Engineer: An arginine projects from a loop of the target, a bacteriophage protein from Betaproteobacteria, and several side chains of the starting nanobody gather around it.

The target sequence is: MANVPLTGTYISSDKNFTFKITSADASNGVIAGTYTTNYSPIGAFASEGNVGHYGWVFSKAQGKDGVAPFNISFGGSQRPDQRPYNIVDSWNGAYLTNNTIVAEGTRSFVNSDGVVEVGSLGTLKFTLG

The starting nanobody is: QVQLQESGGGLVQAGGSLRLSCAASGSTSGIVVMGWYRQAPGKQRELVAAISRGGTTNYANSVKGRFTISRDNAANTVYLQMNSLKPEDTAVYYCNVLSIRSPRDFKDYWGQGTQVTVSS

Co-folded model of the target and the binder:
């Protein structure tokens, strides 16, 4: 198998984020699918289309059979009901040889003082379901 | 944790004006967007106008040029000036605020609604 993330639905350990991969293009690293979060003012929110990217195949890891993990990023944005307000989630991490993603999430938003803030969503494990 | 009190609805003739007010109380420090939605009988609730703490606005196309949203940040109060009212503006108008307390705690709060009726 090429170093390409498997298609399917990856569910975060807290179950509040979902990353669905419908295709992953080995020629350019583009990931198509759906990013979903329950942390949205309009309830569960999904971003669709080109939702991520993977690349940087590490040469050789001290893992079983020499298969190396690779970098993966994904996320989405929302503008709830077209209000003058936008939220952007970005996850960056590693796709592991056991088809698990470990990633740190950040959210960009405008806080209650009217200032753009980048806050942590924490580090989560996304497991293929 | 955020309570919204709407006022200013009622009956008005076509071409007339009304001004809606909504005061937010309770845990108001996180409020970033205030606005108005409306729902006519048999229709889905729709955004009418919204305004950010910094004053950036958005309006539904059907009300642009006729309605003006404003807010008083110190009073946590949002206003909707409705001019040139038409019978199709008849609906229950709901005040709404978006509150943010952390990167993972975003909540909408809703008022109970105020009836606006525009007679032909």
């Amino acid at each position: 198998m090429a170093n390409v993330p498997l298609t399917g639905t990856y569910i975060s350990s807290d179950k509040n984020f979902t990353f669905k991969i419908t295709s992953a293009d080995a020629s350019n690293g583009v990931i198509a699918g759906t990013y979903t979060t329950n942390y949205s003012p309009i309830g569960a929110f999904a971003s669709e289309g080109n939702v991520g990217h993977y690349g940087w195949v590490f040469s050789k890891a001290q893992g079983k059979d020499g298969v190396a993990p690779f970098n993966i990023s994904f996320g989405g944005s929302q503008r709830p009901d077209q209000r003058p307000y936008n939220i952007v989630d970005s996850w960056n991490g590693a796709y592991l040889t056991n088809n698990t993603i470990v990633a740190e999430g950040t959210r960009s938003f405008v806080n209650s003082d009217g200032v753009v803030e980048v806050g942590s969503l924490g580090t989560l494990k996304f497991t293929l379901g | 944790q955020v309570q919204l009190q709407e006022s200013g609805g009622g009956l008005v003739q076509a071409g007339g004006s009304l001004r809606l007010s909504c005061a937010a109380s309770g845990s108001t420090s996180g409020i970033v967007v205030m606005g108005w939605y409306r729902q006519a009988p048999g229709k889905q609730r729709e955004l009418v106008a919204a305004i950010s703490r910094g004053g950036t606005t958005n309006y539904a196309n059907s009300v642009k040029g006729r309605f003006t949203i404003s807010r008083d940040n110190a009073a946590n109060t949002v206003y909707l000036q409705m001019n040139s009212l038409k019978p199709e503006d008849t609906a229950v108008y709901y005040c709404n605020v978006l509150s943010i307390r952390s990167p993972r705690d975003f909540k909408d709060y809703w008022g109970q609604g105020t009836q606006v009726t525009v007679s032909s």

How do the two meet?

Analyst: Every structure and binding effect here is computed, not measured. Numbering runs sequentially along each chain, without an antibody scheme. That arginine is target R83, met by binder L47, A50, N96 and D108. The binder's CDR3 covers target P41, Y85, I87 and F109, while CDR1 and CDR2 reach target S112.

Engineer: The first trial is G30->N + L98->F. Is it worse at binding than the starting baseline?

Analyst: Yes, it is predicted to be worse. Binder G30 in CDR1 only grazes target S112, while L98 in CDR3 rests against target P41 and Y85. The variant has no reliable placement, so its contacts are unknown, and this trial cannot separate the two mutations.

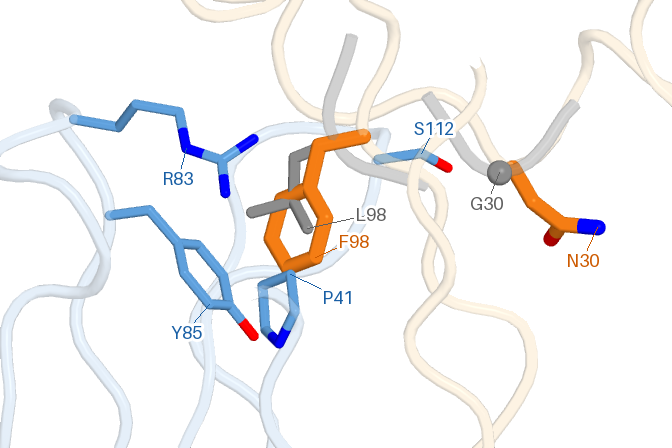
G30->N + L98->F near target P41, R83, Y85 and S112, with old side chains gray, new ones orange and target residues blue. Throughout, dashed lines are the polar contacts of just the one model drawn; the text counts only contacts that most of the models share.

Engineer: If A50->I + N58->R goes in, what happens to binding?

Analyst: Predicted binding drops sharply. In CDR2, A50 lies against target R83, and N58 hydrogen bonds to the backbone of target Q82. No dependable pose emerges. Added bulk or a positive charge near target R83 could be responsible.

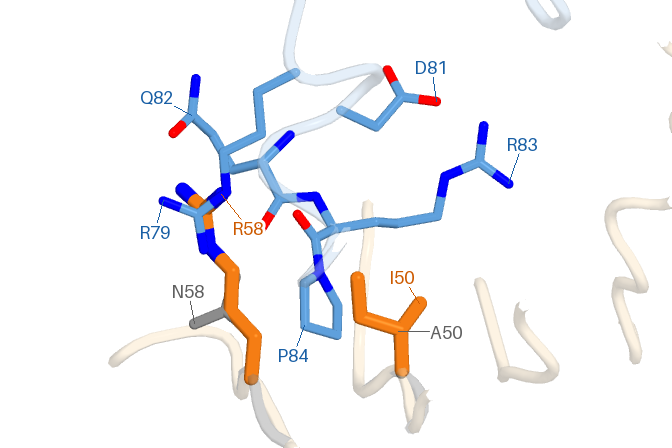
A50->I + N58->R, laid onto the earlier design's pose, near target Q82, R83 and P84.

Engineer: Is F106->S a poorer binder than the baseline?

Analyst: Yes, poorer by prediction. Binder F106 in CDR3 spans target P41, Y85, I87, R107 and F109. The serine variant cannot be placed with confidence; a small polar side chain probably leaves this largely nonpolar patch uncovered.

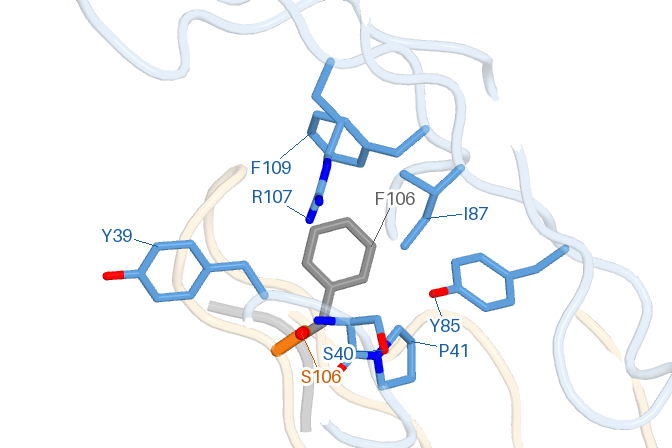
F106->S among target P41, Y85, I87, R107 and F109.

Engineer: Does L98->E bind worse than the baseline?

Analyst: Yes, it is predicted to be far worse, and its pose is uncertain. Leucine offers target P41 and Y85 a hydrocarbon surface. Burying a carboxylate against those rings would likely cost more than any attraction to nearby target R83 repays.

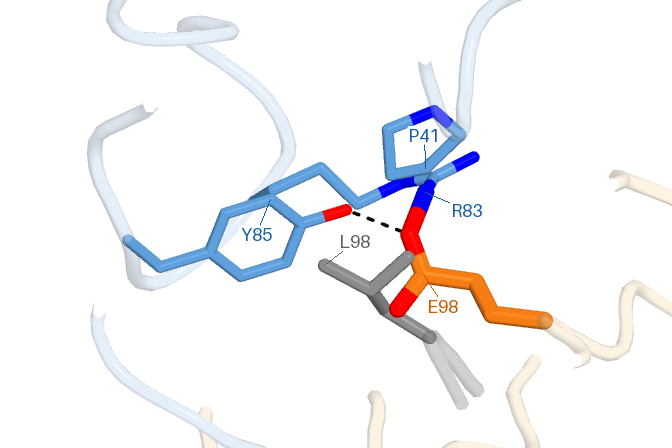
L98->E beside target P41, R83 and Y85.

Engineer: What happens to binding with L98->F alone?

Analyst: Computed binding decreases, so this mutation hurts even without a change at binder position 30. Again there is no trustworthy pose. Phenylalanine is nonpolar too, which suggests that the space by target P41 and Y85 selects for shape as well.

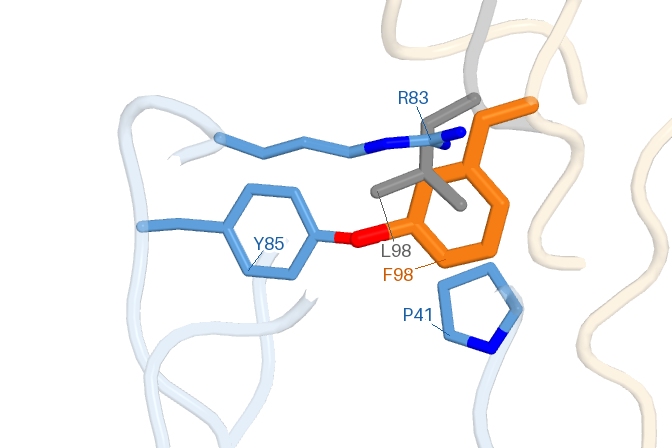
L98->F beside target P41, R83 and Y85.

Engineer: Is G30->A + F106->Q a poorer binder?

Analyst: Yes, it is expected to be poorer. Binder G30 hardly reaches target S112, whereas F106 has broad contacts around target P41 and I87. Trading that ring for a polar amide is the likelier cause, but the mutations come together and the new contacts are unresolved.

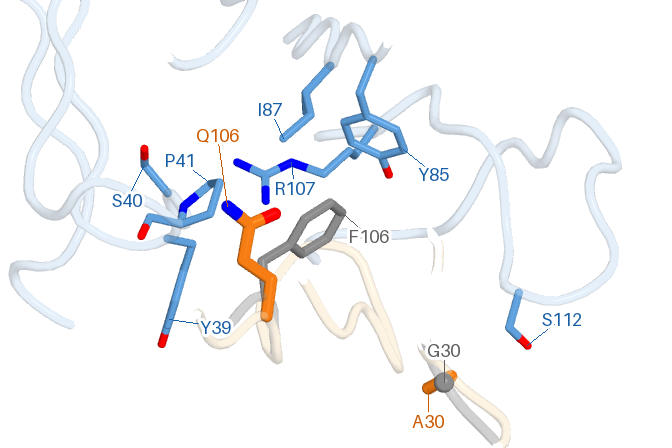
G30->A + F106->Q, laid onto the earlier design's pose, near target P41, I87, R107 and S112.

Engineer: Is R53->S + T56->N worse at binding than the baseline?

Analyst: No, it is predicted to be better, and it becomes the baseline. In CDR2, R53 touches target S112 and hydrogen bonds to its backbone. Serine stays against S112 but bonds to the backbones of target N111 and G114. Binder T56 leans on target P84, which asparagine only brushes.

Elsewhere, binder V33 gains target R83 and P84, and binder L47 gains target Q82. Binder V32 loses target Y85, and binder Y37 loses target D81. The shorter residue at 53 may let the nanobody settle differently, though this trial credits neither mutation alone.

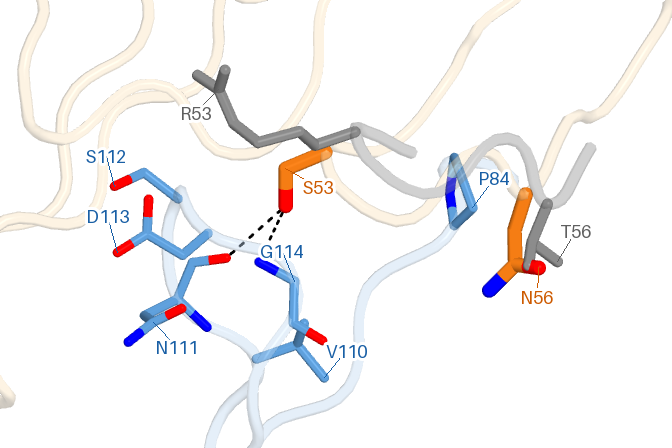
R53->S + T56->N near target P84, N111, S112 and G114.

Engineer: Suppose S53->R restores the arginine. What happens to binding?

Analyst: Modelled binding decreases, so S53 stays. Arginine exchanges the bonds to target N111 and G114 for one to the S112 backbone, and touches target D113. Binder V32 loses target N111, and binder V33 loses target P84. With binder N56 unchanged, this isolates a benefit from serine, whose short hydroxyl seems better matched to the backbone of this turn.

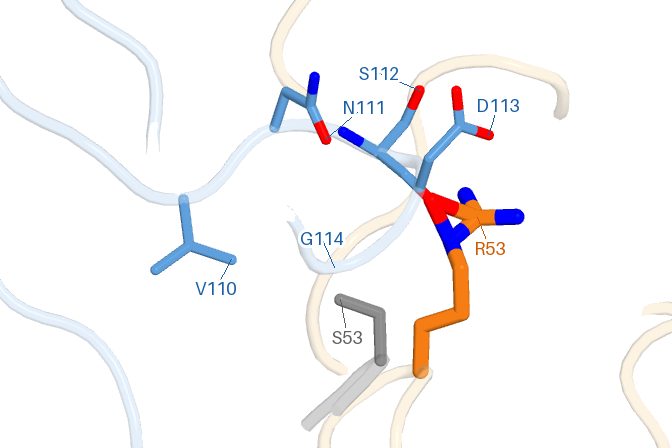
S53->R beside target N111, S112, D113 and G114.

Engineer: Does F106->L make a poorer binder?

Analyst: No, a better one by prediction, and L106 joins the baseline. The binder's phenylalanine at this stage contacts target P41, I87 and R107; leucine sits against target S40 and P41. It stays nonpolar and may fit that loop more comfortably, although the contacts alone don't explain the gain.

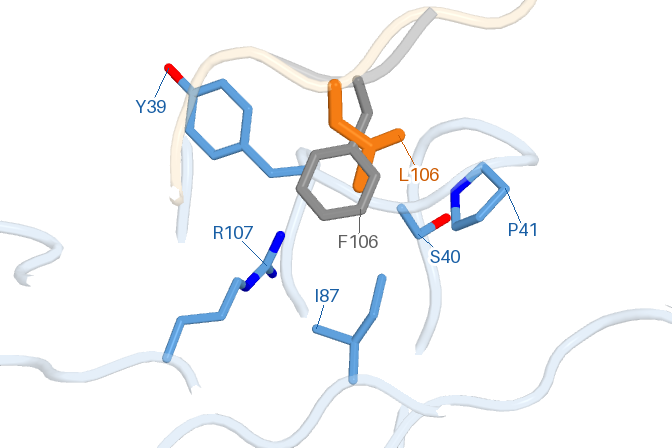
F106->L among target S40, P41, I87 and R107.

Engineer: Is I31->V + N96->E worse than the baseline?

Analyst: Yes, predicted binding is worse. Binder position 31 skims target S112 either way. Binder N96 in CDR3 hydrogen bonds to target R83, while glutamate lies against it and forms a salt bridge. But binder D108 already pairs with that arginine, so a second acid may not repay the cost of shedding its water. Neither mutation is isolated here.

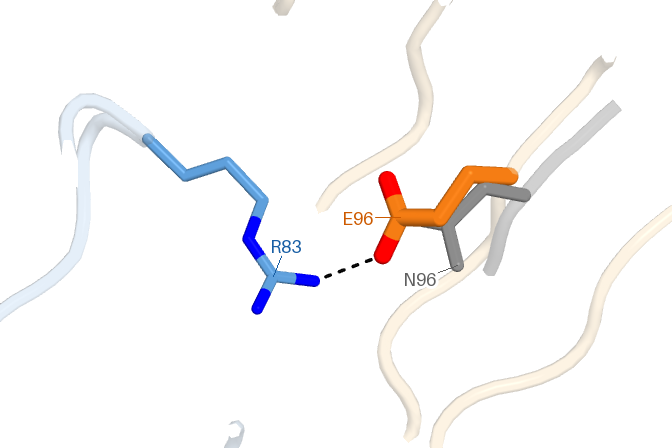
N96->E beside target R83.

Engineer: What does L106->N do to binding?

Analyst: Binding is expected to decrease. Leucine's close contact with target S40 and P41 gives way to glancing touches on those two, Y39 and R107. Binder L98 picks up target R83, which does not make up the difference. Asparagine is about leucine's size, so its polarity is the likely problem.

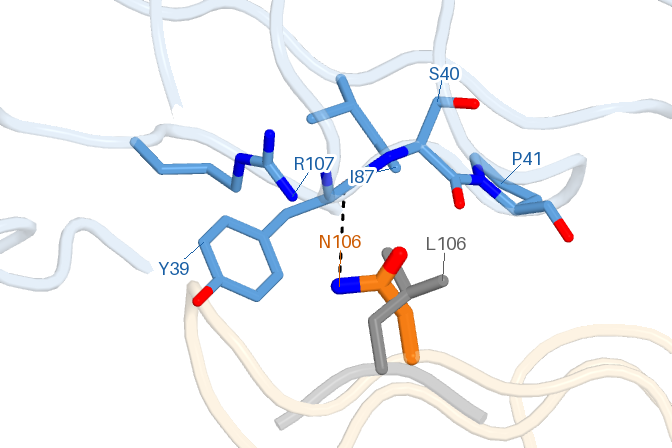
L106->N among target Y39, S40, P41 and R107.

Engineer: Is G30->T + L106->I a poorer binder than the baseline?

Analyst: Yes, much poorer in the prediction. Binder position 30 remains at the fringe of target S112. At 106, isoleucine leaves target S40 and P41 for R107. Branching closer to the backbone may steer it away from the proline, though a cost from the threonine cannot be excluded.

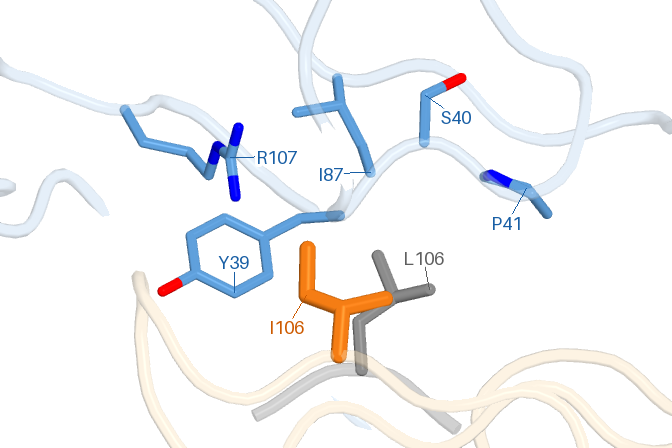
L106->I among target S40, P41 and R107.

Engineer: Is L98->Y worse at binding?

Analyst: Yes, it is computed to be far worse. Tyrosine keeps target P41 and Y85 and adds I87, and binder Y37 regains a hydrogen bond to target D81. However, binder L106 loses target P41, and binder L47 loses target Q82. The larger ring seems to gain contact at its neighbours' expense, consistent with the result for phenylalanine here.

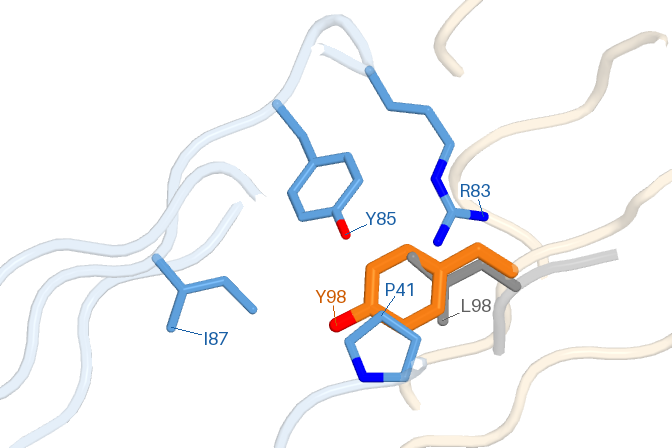
L98->Y beside target P41, R83, Y85 and I87.

Engineer: With S29->A + D108->G, what happens to binding?

Analyst: Predicted binding falls steeply, with no reliable pose. Binder S29 in CDR1 bonds to target S112 through its own backbone, which alanine could in principle still do. Glycine cannot replace the salt bridge from binder D108 to target R83 and may loosen CDR3, making it the stronger suspect.

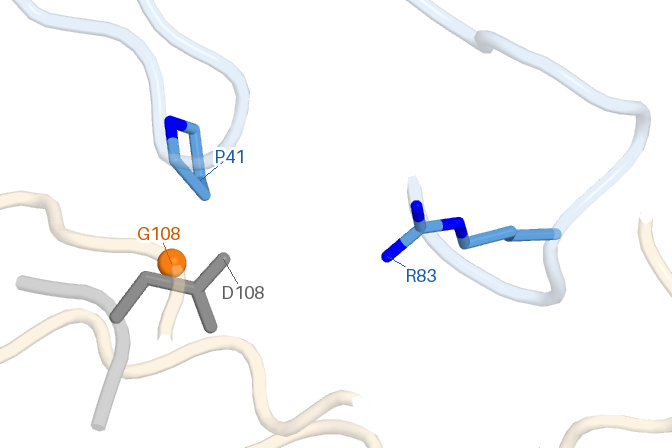
D108->G beside target P41 and R83.

Engineer: Is N56->S + L106->M a poorer binder?

Analyst: Yes, far poorer as modelled. Binder position 56 scarcely meets target P84 in either form. Methionine keeps target P41, drops S40, and reaches I87, R107 and F109, much as phenylalanine does. Binder S53 gains a bond to the target S112 backbone, while binder P103 loses target L121. The longer side chain may shift CDR3, but these contacts don't account for so large a loss.

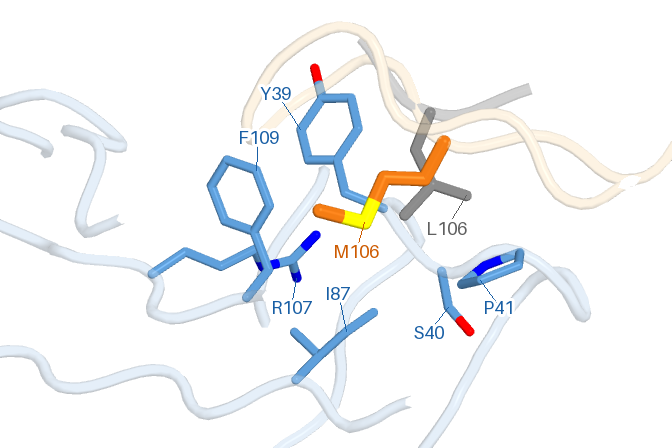
L106->M among target S40, P41, I87, R107 and F109.

Engineer: Is V33->I + L98->Q worse at binding than the baseline?

Analyst: Yes, it is predicted to be far worse. Binder V33 in CDR1 nestles against target R83, P84 and Y85, and binder L98 against target P41 and Y85. The variant's placement is too uncertain to give new contacts. Isoleucine may crowd the target loop, and glutamine brings a polar amide to a nonpolar contact, so either could contribute.

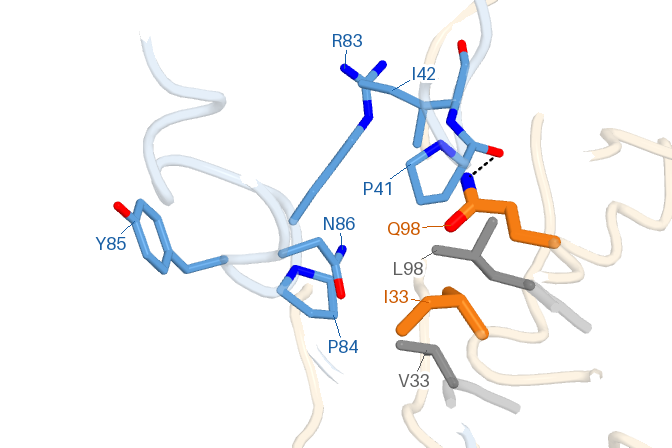
V33->I + L98->Q near target P41, R83, P84 and Y85.

Engineer: If G30->N + T57->I + D108->N goes in, what happens to binding?

Analyst: Predicted binding increases, and all three mutations are kept. Binder N108 replaces the salt bridge to target R83 with a hydrogen bond and adds another to the backbone of target P41. Binder N30 still only grazes target S112. Binder position 57 in CDR2 goes from no steady contact to brushing target P84, and binder V32 loses target S112.

An amide can both donate and accept hydrogen bonds, which may let N108 link the two target loops. That is plausible, but no variant separates the three mutations.

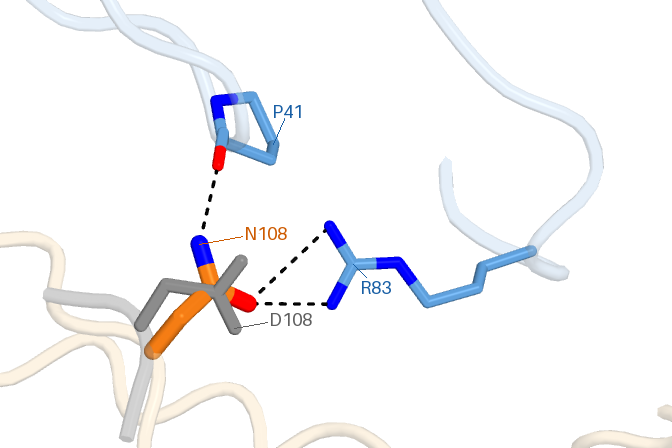
D108->N beside target P41 and R83.

Engineer: Which design comes out best overall?

Analyst: That last baseline, which carries G30->N + R53->S + T56->N + T57->I + F106->L + D108->N. It is predicted to bind far better than the start, and its interface is modelled with confidence.

Its sequence is: QVQLQESGGGLVQAGGSLRLSCAASGSTSNIVVMGWYRQAPGKQRELVAAISSGGNINYANSVKGRFTISRDNAANTVYLQMNSLKPEDTAVYYCNVLSIRSPRDLKNYWGQGTQVTVSS

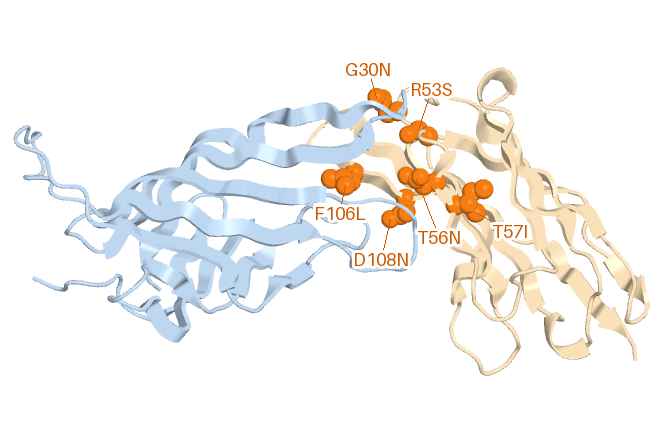
The whole final complex, with the target pale blue, the binder pale orange and the side chains that differ from the start as orange spheres.

Engineer: So what does this target want from a binder?

Analyst: The predictions favor surrounding target R83 with hydrogen-bonding side chains, here binder Y37, N96 and N108, backed by nonpolar V33, L47 and A50. Beside target P41 they favor leucine at both binder positions 98 and 106, and at the turn around target S112, a small serine at binder position 53. Binder P103 and R104 also make broad contacts around target L121, though no trial varies them.

They disfavor aromatic or polar residues at binder position 98, polar or differently shaped nonpolar residues at 106, and arginine at 53. Extra bulk at 33 or 50, arginine at 58, an acid at 96 and glycine at 108 also look worth avoiding, though each appears only alongside another mutation.